A nanobody against an HK97 gp10 family phage protein

We start with a nanobody that lays all three CDR loops, and part of its framework, against a largely helical target, an HK97 gp10 family phage protein from Thermodesulfobacteriota. Nobody has measured binding here; every structure and outcome is a computer prediction.

The target: MFQPIARIVEKGTLLTGQGAKIVRKAQVAAMHEATQFGVRAVKERTPQGVSGAAGGLLSTIQAEVRKRSSGVIGIIGTSSPYGLVVEKGRRPGKGFPPEGSMLRWIEVKMGVSREEAERIEFPLRRAIAKKGTKGAFMFEQTLKEDWQDFQRIFDRHGVTIARELDK

The starting design: QVQLQESGGGLVQAGGSLRLSCAASGTTLSDFMNGWYRQAPGKEREFVAAILLADITVYADSVKGRFTISRDNAKNTVYLQMNSLKPEDTAVYYCAVLIFLFGGGEGFDYWGQGTQVTVSS

In silico complex, binder last:
């Protein structure tokens, strides 16, 4: 299931008449260009292991452009169930990762048997709860560090934008 | 930028010992998970040992009791003490660090260049 993480929101001026269709078409075109750039920029910042890029988070990063009566929204997100955890990490003291949730991950990352993964899962979950984990913030950094590039795209189309990050 | 540099490889007789070192820059190893992998010619890279959060250690069955992973936090260096070496241990040994939990793929996020270990019979 696609999870929205970052939004680019067009700040539309209410228009009526024949010009509104032309303006809306330009807004949609600008948003498609911007979200394509954003997907590439997020992918460049997304962590990957030596063997992991093909089956991992990268292939799930995509964009959606939605039209509303009040304007156009660009959404950049992921269909990976791990997307938010990789983006934001886990703060110290936020409690334990769910029981059993790390078994497959341990097996895959370390190439060990299920029996060995079961032995180390609880101590590892406890350590994560106490210490937390680092977030990659690939969506957040894209919006912050590349915002001028997003603005240049929209400026070429005469469109005003704002950004939102999903919580 | 994370950089990992392995050292301590070489040629050793069966039954001998070596200690591999992996010095890190651009990251603090004690904040993350560290591991050693190895790759023999014609084989896939395989897990050897890891030191996880809270200093939990994990070993491949083939090296349990012979190899010991450790870390010196002041030197930002992880070690692999290899005792009772066998010709089957001959491989390029890679240091690795895992910074981003639940990242894609198998294995770790950053890798060193590798150091050759050759065990003669």
């Amino acid at each position: 299931m696609f999870q929205p993480i970052a939004r680019i929101v067009e700040k539309g001026t209410l228009l009526t008449g024949q010009g509104a269709k032309i303006v809306r078409k330009a807004q949609v075109a600008a948003m498609h260009e911007a979200t394509q750039f954003g997907v590439r920029a997020v992918k460049e910042r997304t962590p990957q292991g030596v063997s992991g890029a093909a089956g991992g988070l990268l292939s799930t990063i995509q964009a959606e452009v939605r039209k509303r009566s009040s304007g156009v929204i660009g959404i950049i997100g992921t269909s990976s169930p791990y997307g938010l955890v990789v983006e934001k990490g886990r703060r110290p003291g936020k409690g334990f990762p769910p029981e059993g949730s790390m078994l497959r991950w341990i097996e895959v990352k370390m190439g060990v048997s299920r029996e060995e993964a079961e032995r180390i899962e609880f101590p590892l979950r406890r350590a994560i709860a106490k210490k937390g984990t680092k977030g990659a913030f690939m969506f957040e950094q894209t919006l912050k560090e590349d915002w001028q590039d997003f603005q240049r795209i929209f400026d070429r189309h005469g469109v005003t934008i704002a950004r939102e990050l999903d919580k | 930028q994370v950089q990992l540099q392995e050292s301590g490889g070489g040629l050793v007789q069966a039954g001998g010992s070596l200690r591999l070192s992996c010095a890190a820059s651009g990251t603090t190893l004690s904040d993350f998970m560290n591991g050693w992998y190895r790759q023999a010619p014609g084989k896939e890279r395989e897990f050897v040992a890891a030191i996880l959060l809270a200093d939990i250690t994990v070993y491949a069955d083939s090296v349990k009791g012979r190899f010991t992973i450790s870390r010196d936090n002041a030197k930002n260096t992880v070690y692999l003490q290899m005792n009772s070496l066998k010709p089957e241990d001959t491989a390029v040994y890679y240091c690795a660090v895992l910074i981003f939990l639940f990242g894609g793929g198998e294995g770790f996020d950053y890798w060193g260049q590798g150091t050759q270990v050759t065990v003669s019979s």

Numbering runs sequentially along each chain, not by an antibody scheme. CDR1 meets target lysines K131 and K134, CDR2 covers a hydrophobic patch around target M110, I120 and L124, and CDR3 spreads across target W105, V85 and P47.

Round one is F100Y, in CDR3, where the phenylalanine rests against target P47, K134 and A136. For binding, the mutation is predicted to be beneficial, and we keep it. Tyrosine holds those neighbours and adds target G135, so its hydroxyl may suit the exposed backbone of that loop.

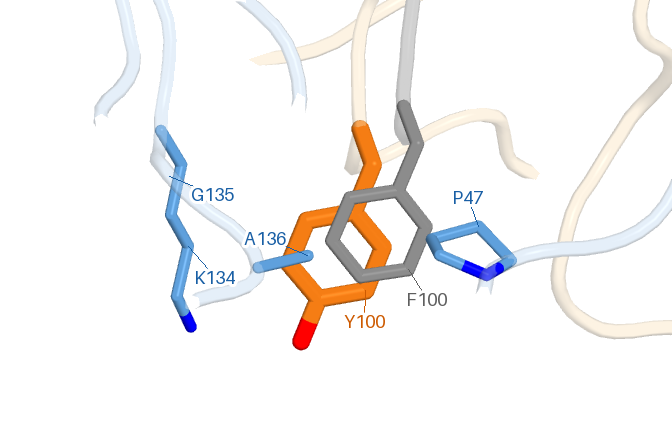
F100Y, with the old side chain gray, the new one orange, and target P47, K134, G135 and A136 blue. Throughout, dashed lines are the polar contacts of just the one model drawn; a bond that most other predictions lack is treated as absent in the text.

Round two is M33N, in CDR1, where methionine touches target W105 and L124. The change greatly helps predicted binding and is carried forward. Asparagine keeps only W105, the pose shifts, and binder D31 moves its salt bridge from target K131 to K134. Perhaps the shorter side chain lets the nanobody settle differently. From here on, several CDR3 residues have new neighbours.

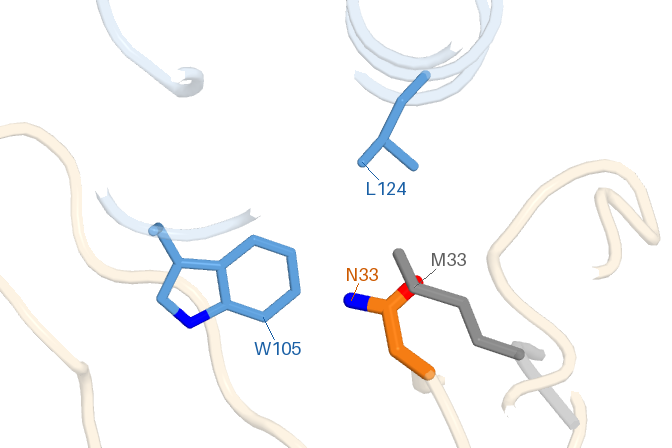
M33N beside target W105 and L124.

Round three is G104Y, at a CDR3 glycine that grazes target Y82. Computed affinity stands about level with the best design so far, so glycine stays. The new ring lies against target Y82 and V85, but binder D31 loses its salt bridge, which may cancel the gain.

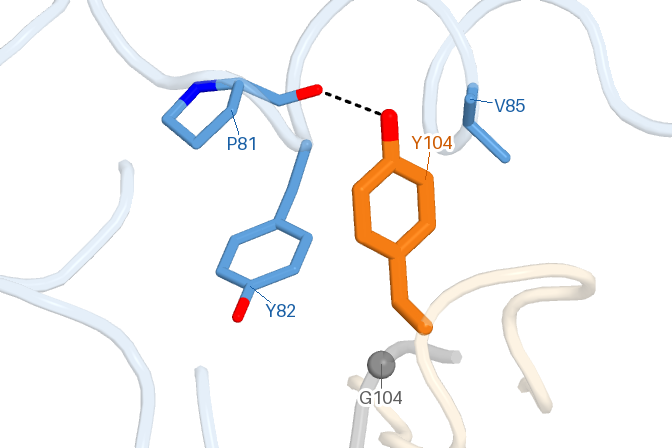
G104Y beside target P81, Y82 and V85.

Round four is L52Y, in CDR2, where leucine sits on target M110 and L124. Afterwards the binder is expected to hold far more loosely, and we keep leucine. Tyrosine also reaches target I120, but binder L53 comes away from L124. The bulky, polar-tipped ring probably fits this greasy patch poorly.

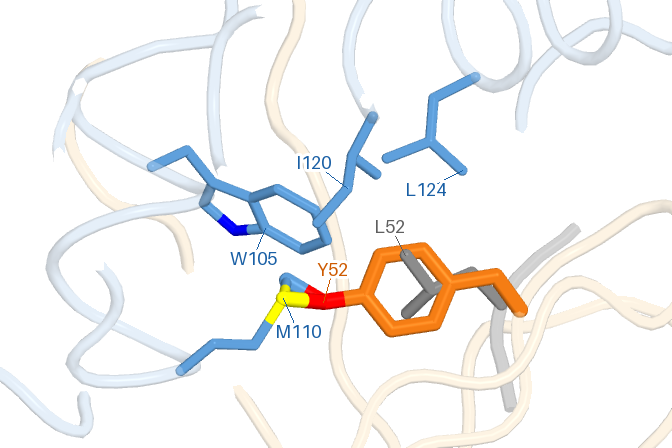
L52Y among target W105, M110, I120 and L124.

Round five is L101W, at a CDR3 leucine touching target Y82, V85 and V86. The predicted verdict is a binder on par with the best design so far, which stands. Tryptophan keeps both valines and trades Y82 for target G135, apparently an even exchange.

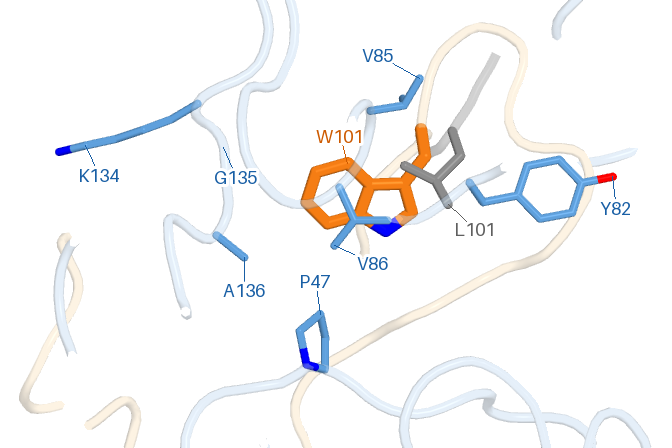
L101W with target Y82, V85, V86 and G135.

Round six is Y110L, in CDR3. This tyrosine lies along target R45, T46 and P47 and hydrogen-bonds to the R45 backbone. The mutation is harmful to modelled binding and is dropped. Leucine retains only P47, suggesting that the ring's reach and its hydrogen bond matter.

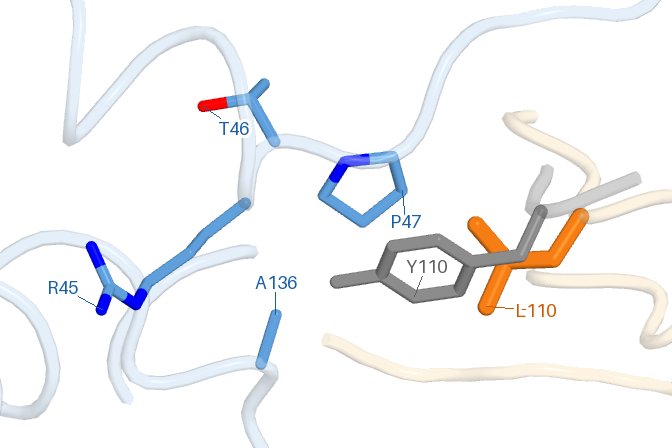
Y110L beside target R45, T46, P47 and A136.

Round seven is V58I, in CDR2, where valine contacts target M110 and I120. The change is neutral for predicted binding, so valine remains. Isoleucine touches the same residues, and its extra carbon seems to add little.

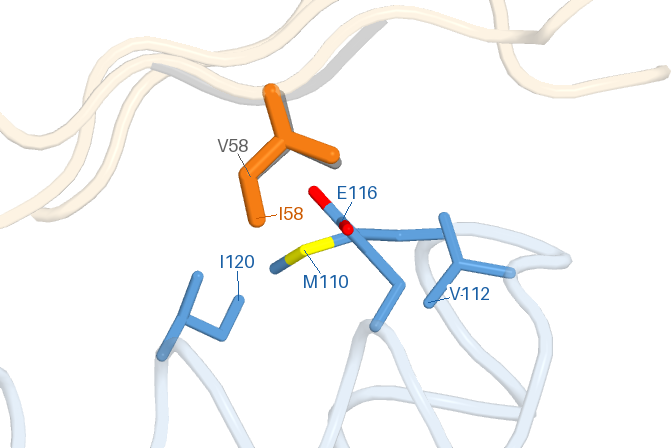
V58I near target M110, V112, E116 and I120.

Round eight is G105D, at a CDR3 glycine just brushing target W105. Expected affinity is level with the best design so far, and we leave the glycine. Aspartate leans on target R104 without forming a salt bridge, while binder G103 loses a backbone hydrogen bond to target Y82, possibly offsetting the new contact.

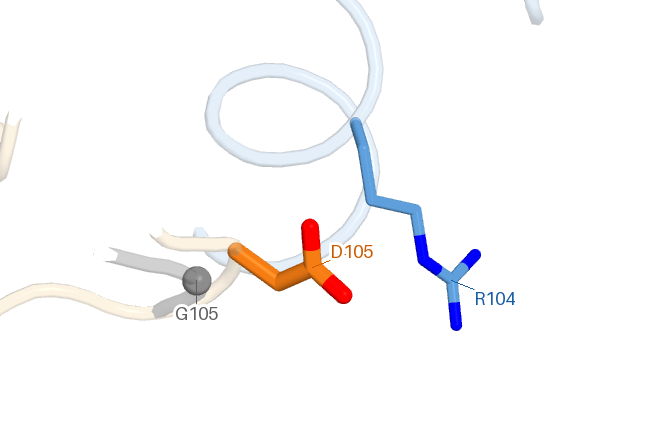
G105D next to target R104.

Round nine pairs Y100K with L101F. In the current pose, binder Y100 touches target M102 and W105 and hydrogen-bonds to the S101 backbone, while binder L101 meets target Y82, V85 and V86. The binder is predicted to bind much as before, so neither mutation stays. Lysine keeps M102 and W105 without the hydrogen bond, and phenylalanine swaps Y82 for target G89 and T133. One mutation could be masking the other.

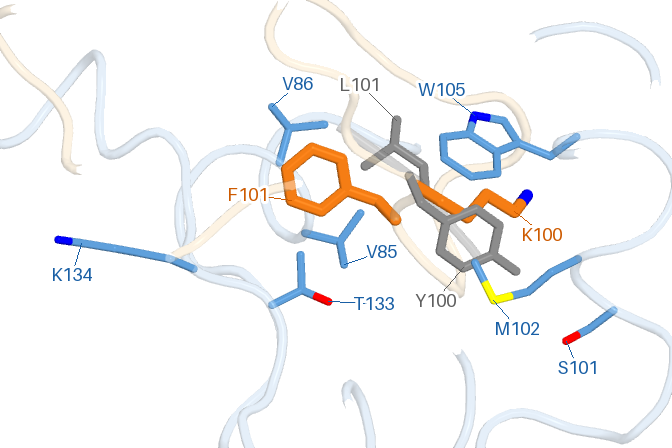
Y100K and L101F with target V85, V86, S101, M102, W105 and T133.

Round ten is L53G, in CDR2, where leucine rests on target L124. The prediction puts this on par with the best design so far, and leucine stays. Glycine makes no lasting contact, so this side chain appears dispensable.

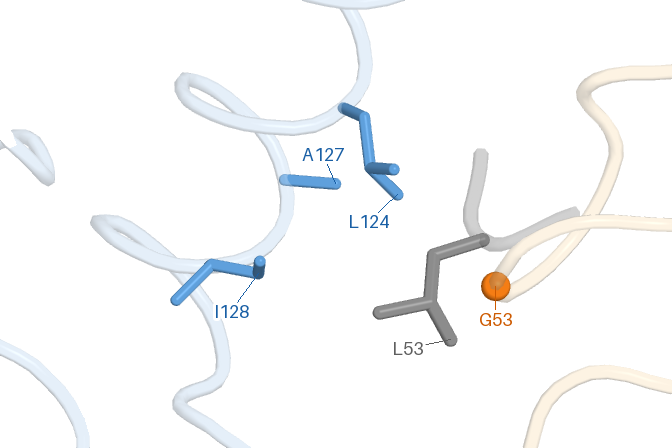
L53G near target L124, A127 and I128.

Round eleven is D109E, in CDR3. The aspartate forms a salt bridge with target K109 and pairs backbone to backbone with target Q48. For computed binding the mutation is inconsequential, and it is not adopted. Glutamate preserves both links and reaches target V50, hydrogen-bonding to its backbone, but losses elsewhere in the loop may balance that.

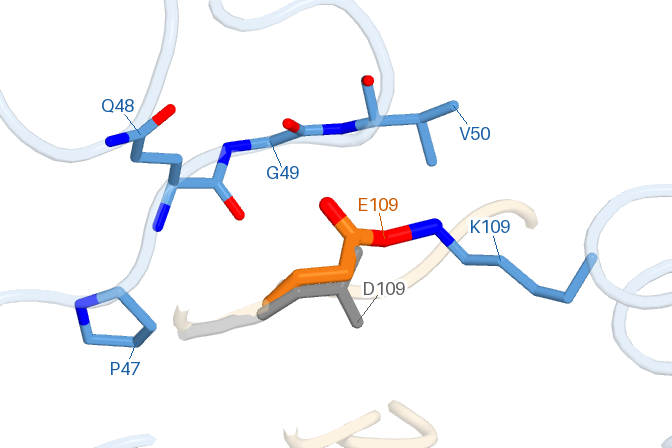
D109E with target P47, Q48, G49, V50 and K109.

Round twelve is I99L, at a CDR3 isoleucine set against target P47. The change is neutral for modelled binding and is set aside. Leucine only skims target P47, W105 and A136, which suggests that close packing here contributes little.

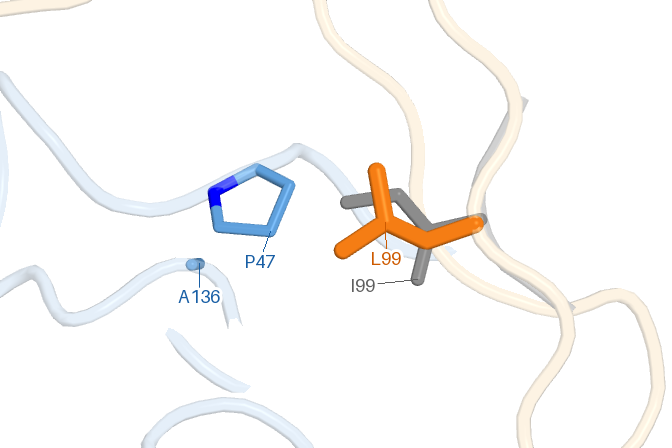
I99L beside target P47 and A136.

Round thirteen combines I99A and D109E, replacing the isoleucine on target P47 and the aspartate linked to target Q48 and K109. Predicted affinity stands above that of the best design so far, and both go forward. Alanine lightly touches target W105 and T133, glutamate keeps both links, and binder Q1 gains hydrogen bonds with target E44 and E145. Since D109E alone was neutral, the smaller residue at 99 may let the loop reseat. But I99A is never tried alone, so it may need its partner.

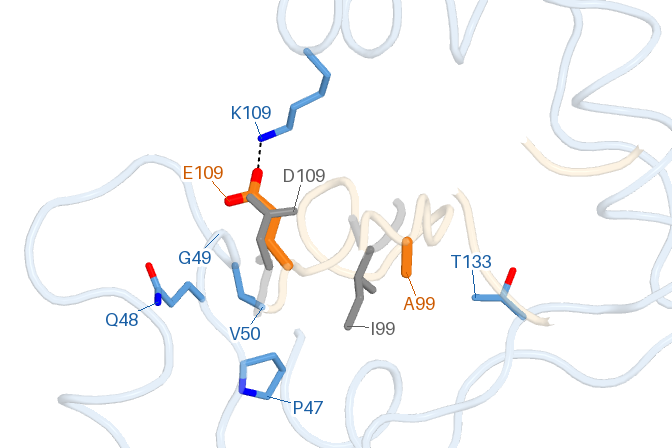
I99A and D109E with target P47, Q48, V50, K109 and T133.

Round fourteen is L98N, in CDR3, where leucine lies against target W105. The binder is now expected to bind more loosely, so leucine stays. Asparagine still touches W105, but a polar amide is probably a poorer partner for that ring, and binder Y100 loses its backbone hydrogen bond to target T133.

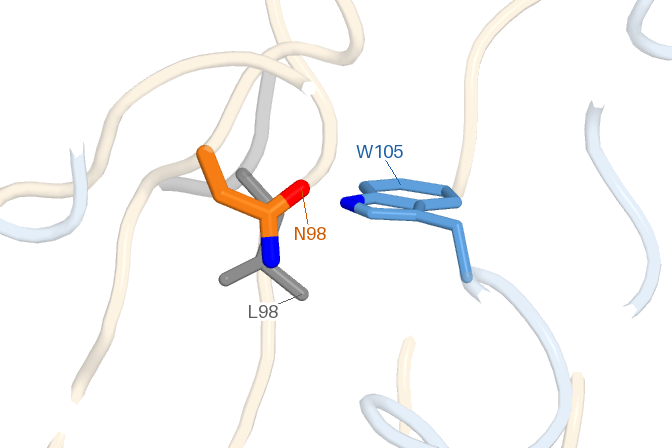
L98N beside target W105.

Round fifteen is G107S, at a CDR3 glycine in faint contact with target G49 and V50. The predicted result is a looser binder than the best design so far, and we keep glycine. Serine touches target W105 instead, and binder L101 leaves target G89. The loop may need glycine's flexibility, though the contacts alone don't explain the loss.

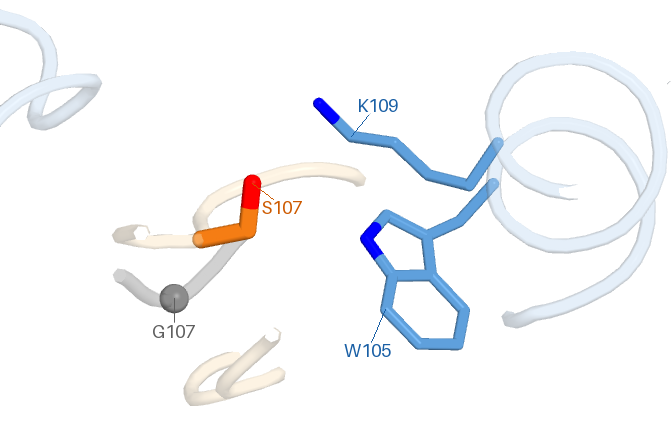
G107S near target W105 and K109.

Round sixteen is L101I, where the leucine now contacts target V85, V86, G89 and T133. The mutation makes little difference to predicted binding and is not kept. Isoleucine touches target V85, R90 and T133, consistent with a site that accepts various hydrophobic shapes.

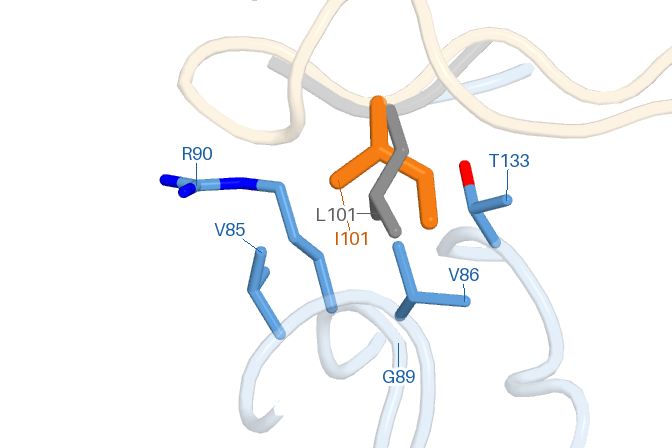
L101I among target V85, V86, G89, R90 and T133.

The best design overall carries M33N, I99A, F100Y and D109E. It is predicted to bind far better than the start, with a confidently modelled interface.

Its sequence: QVQLQESGGGLVQAGGSLRLSCAASGTTLSDFNNGWYRQAPGKEREFVAAILLADITVYADSVKGRFTISRDNAKNTVYLQMNSLKPEDTAVYYCAVLAYLFGGGEGFEYWGQGTQVTVSS

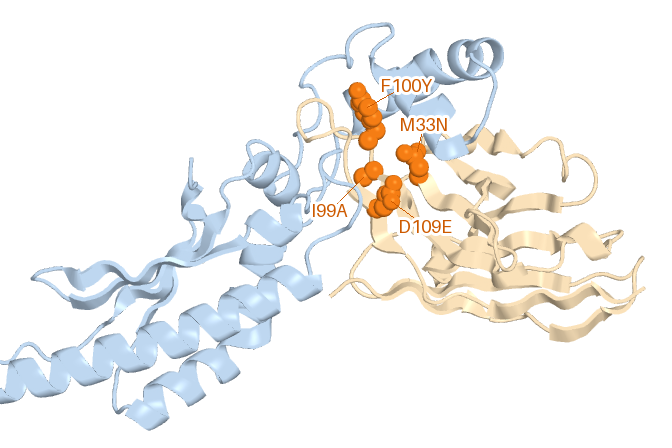
The whole final complex, target pale blue and binder pale orange, with the mutated side chains as orange spheres.

So what does this target want? The predictions favor aliphatic side chains on its hydrophobic helices: binder L52 on target M110 and L124, valine or isoleucine at binder 58 beside it, and binder L98 on target W105. They favor tyrosine at binder 100, against target M102 and W105, and at binder 110, against target P47. Binder 101 accepts several hydrophobic residues over target V85, and either acid at binder 109 pairs with target K109.

They also favor compact residues in places: asparagine at binder 33, glycine at 107, and alanine at 99 together with glutamate at 109. They argue against tyrosine at 52, asparagine at 98, serine at 107 and leucine at 110, and they give no reward for simply adding bulk at 58, 101 or 104.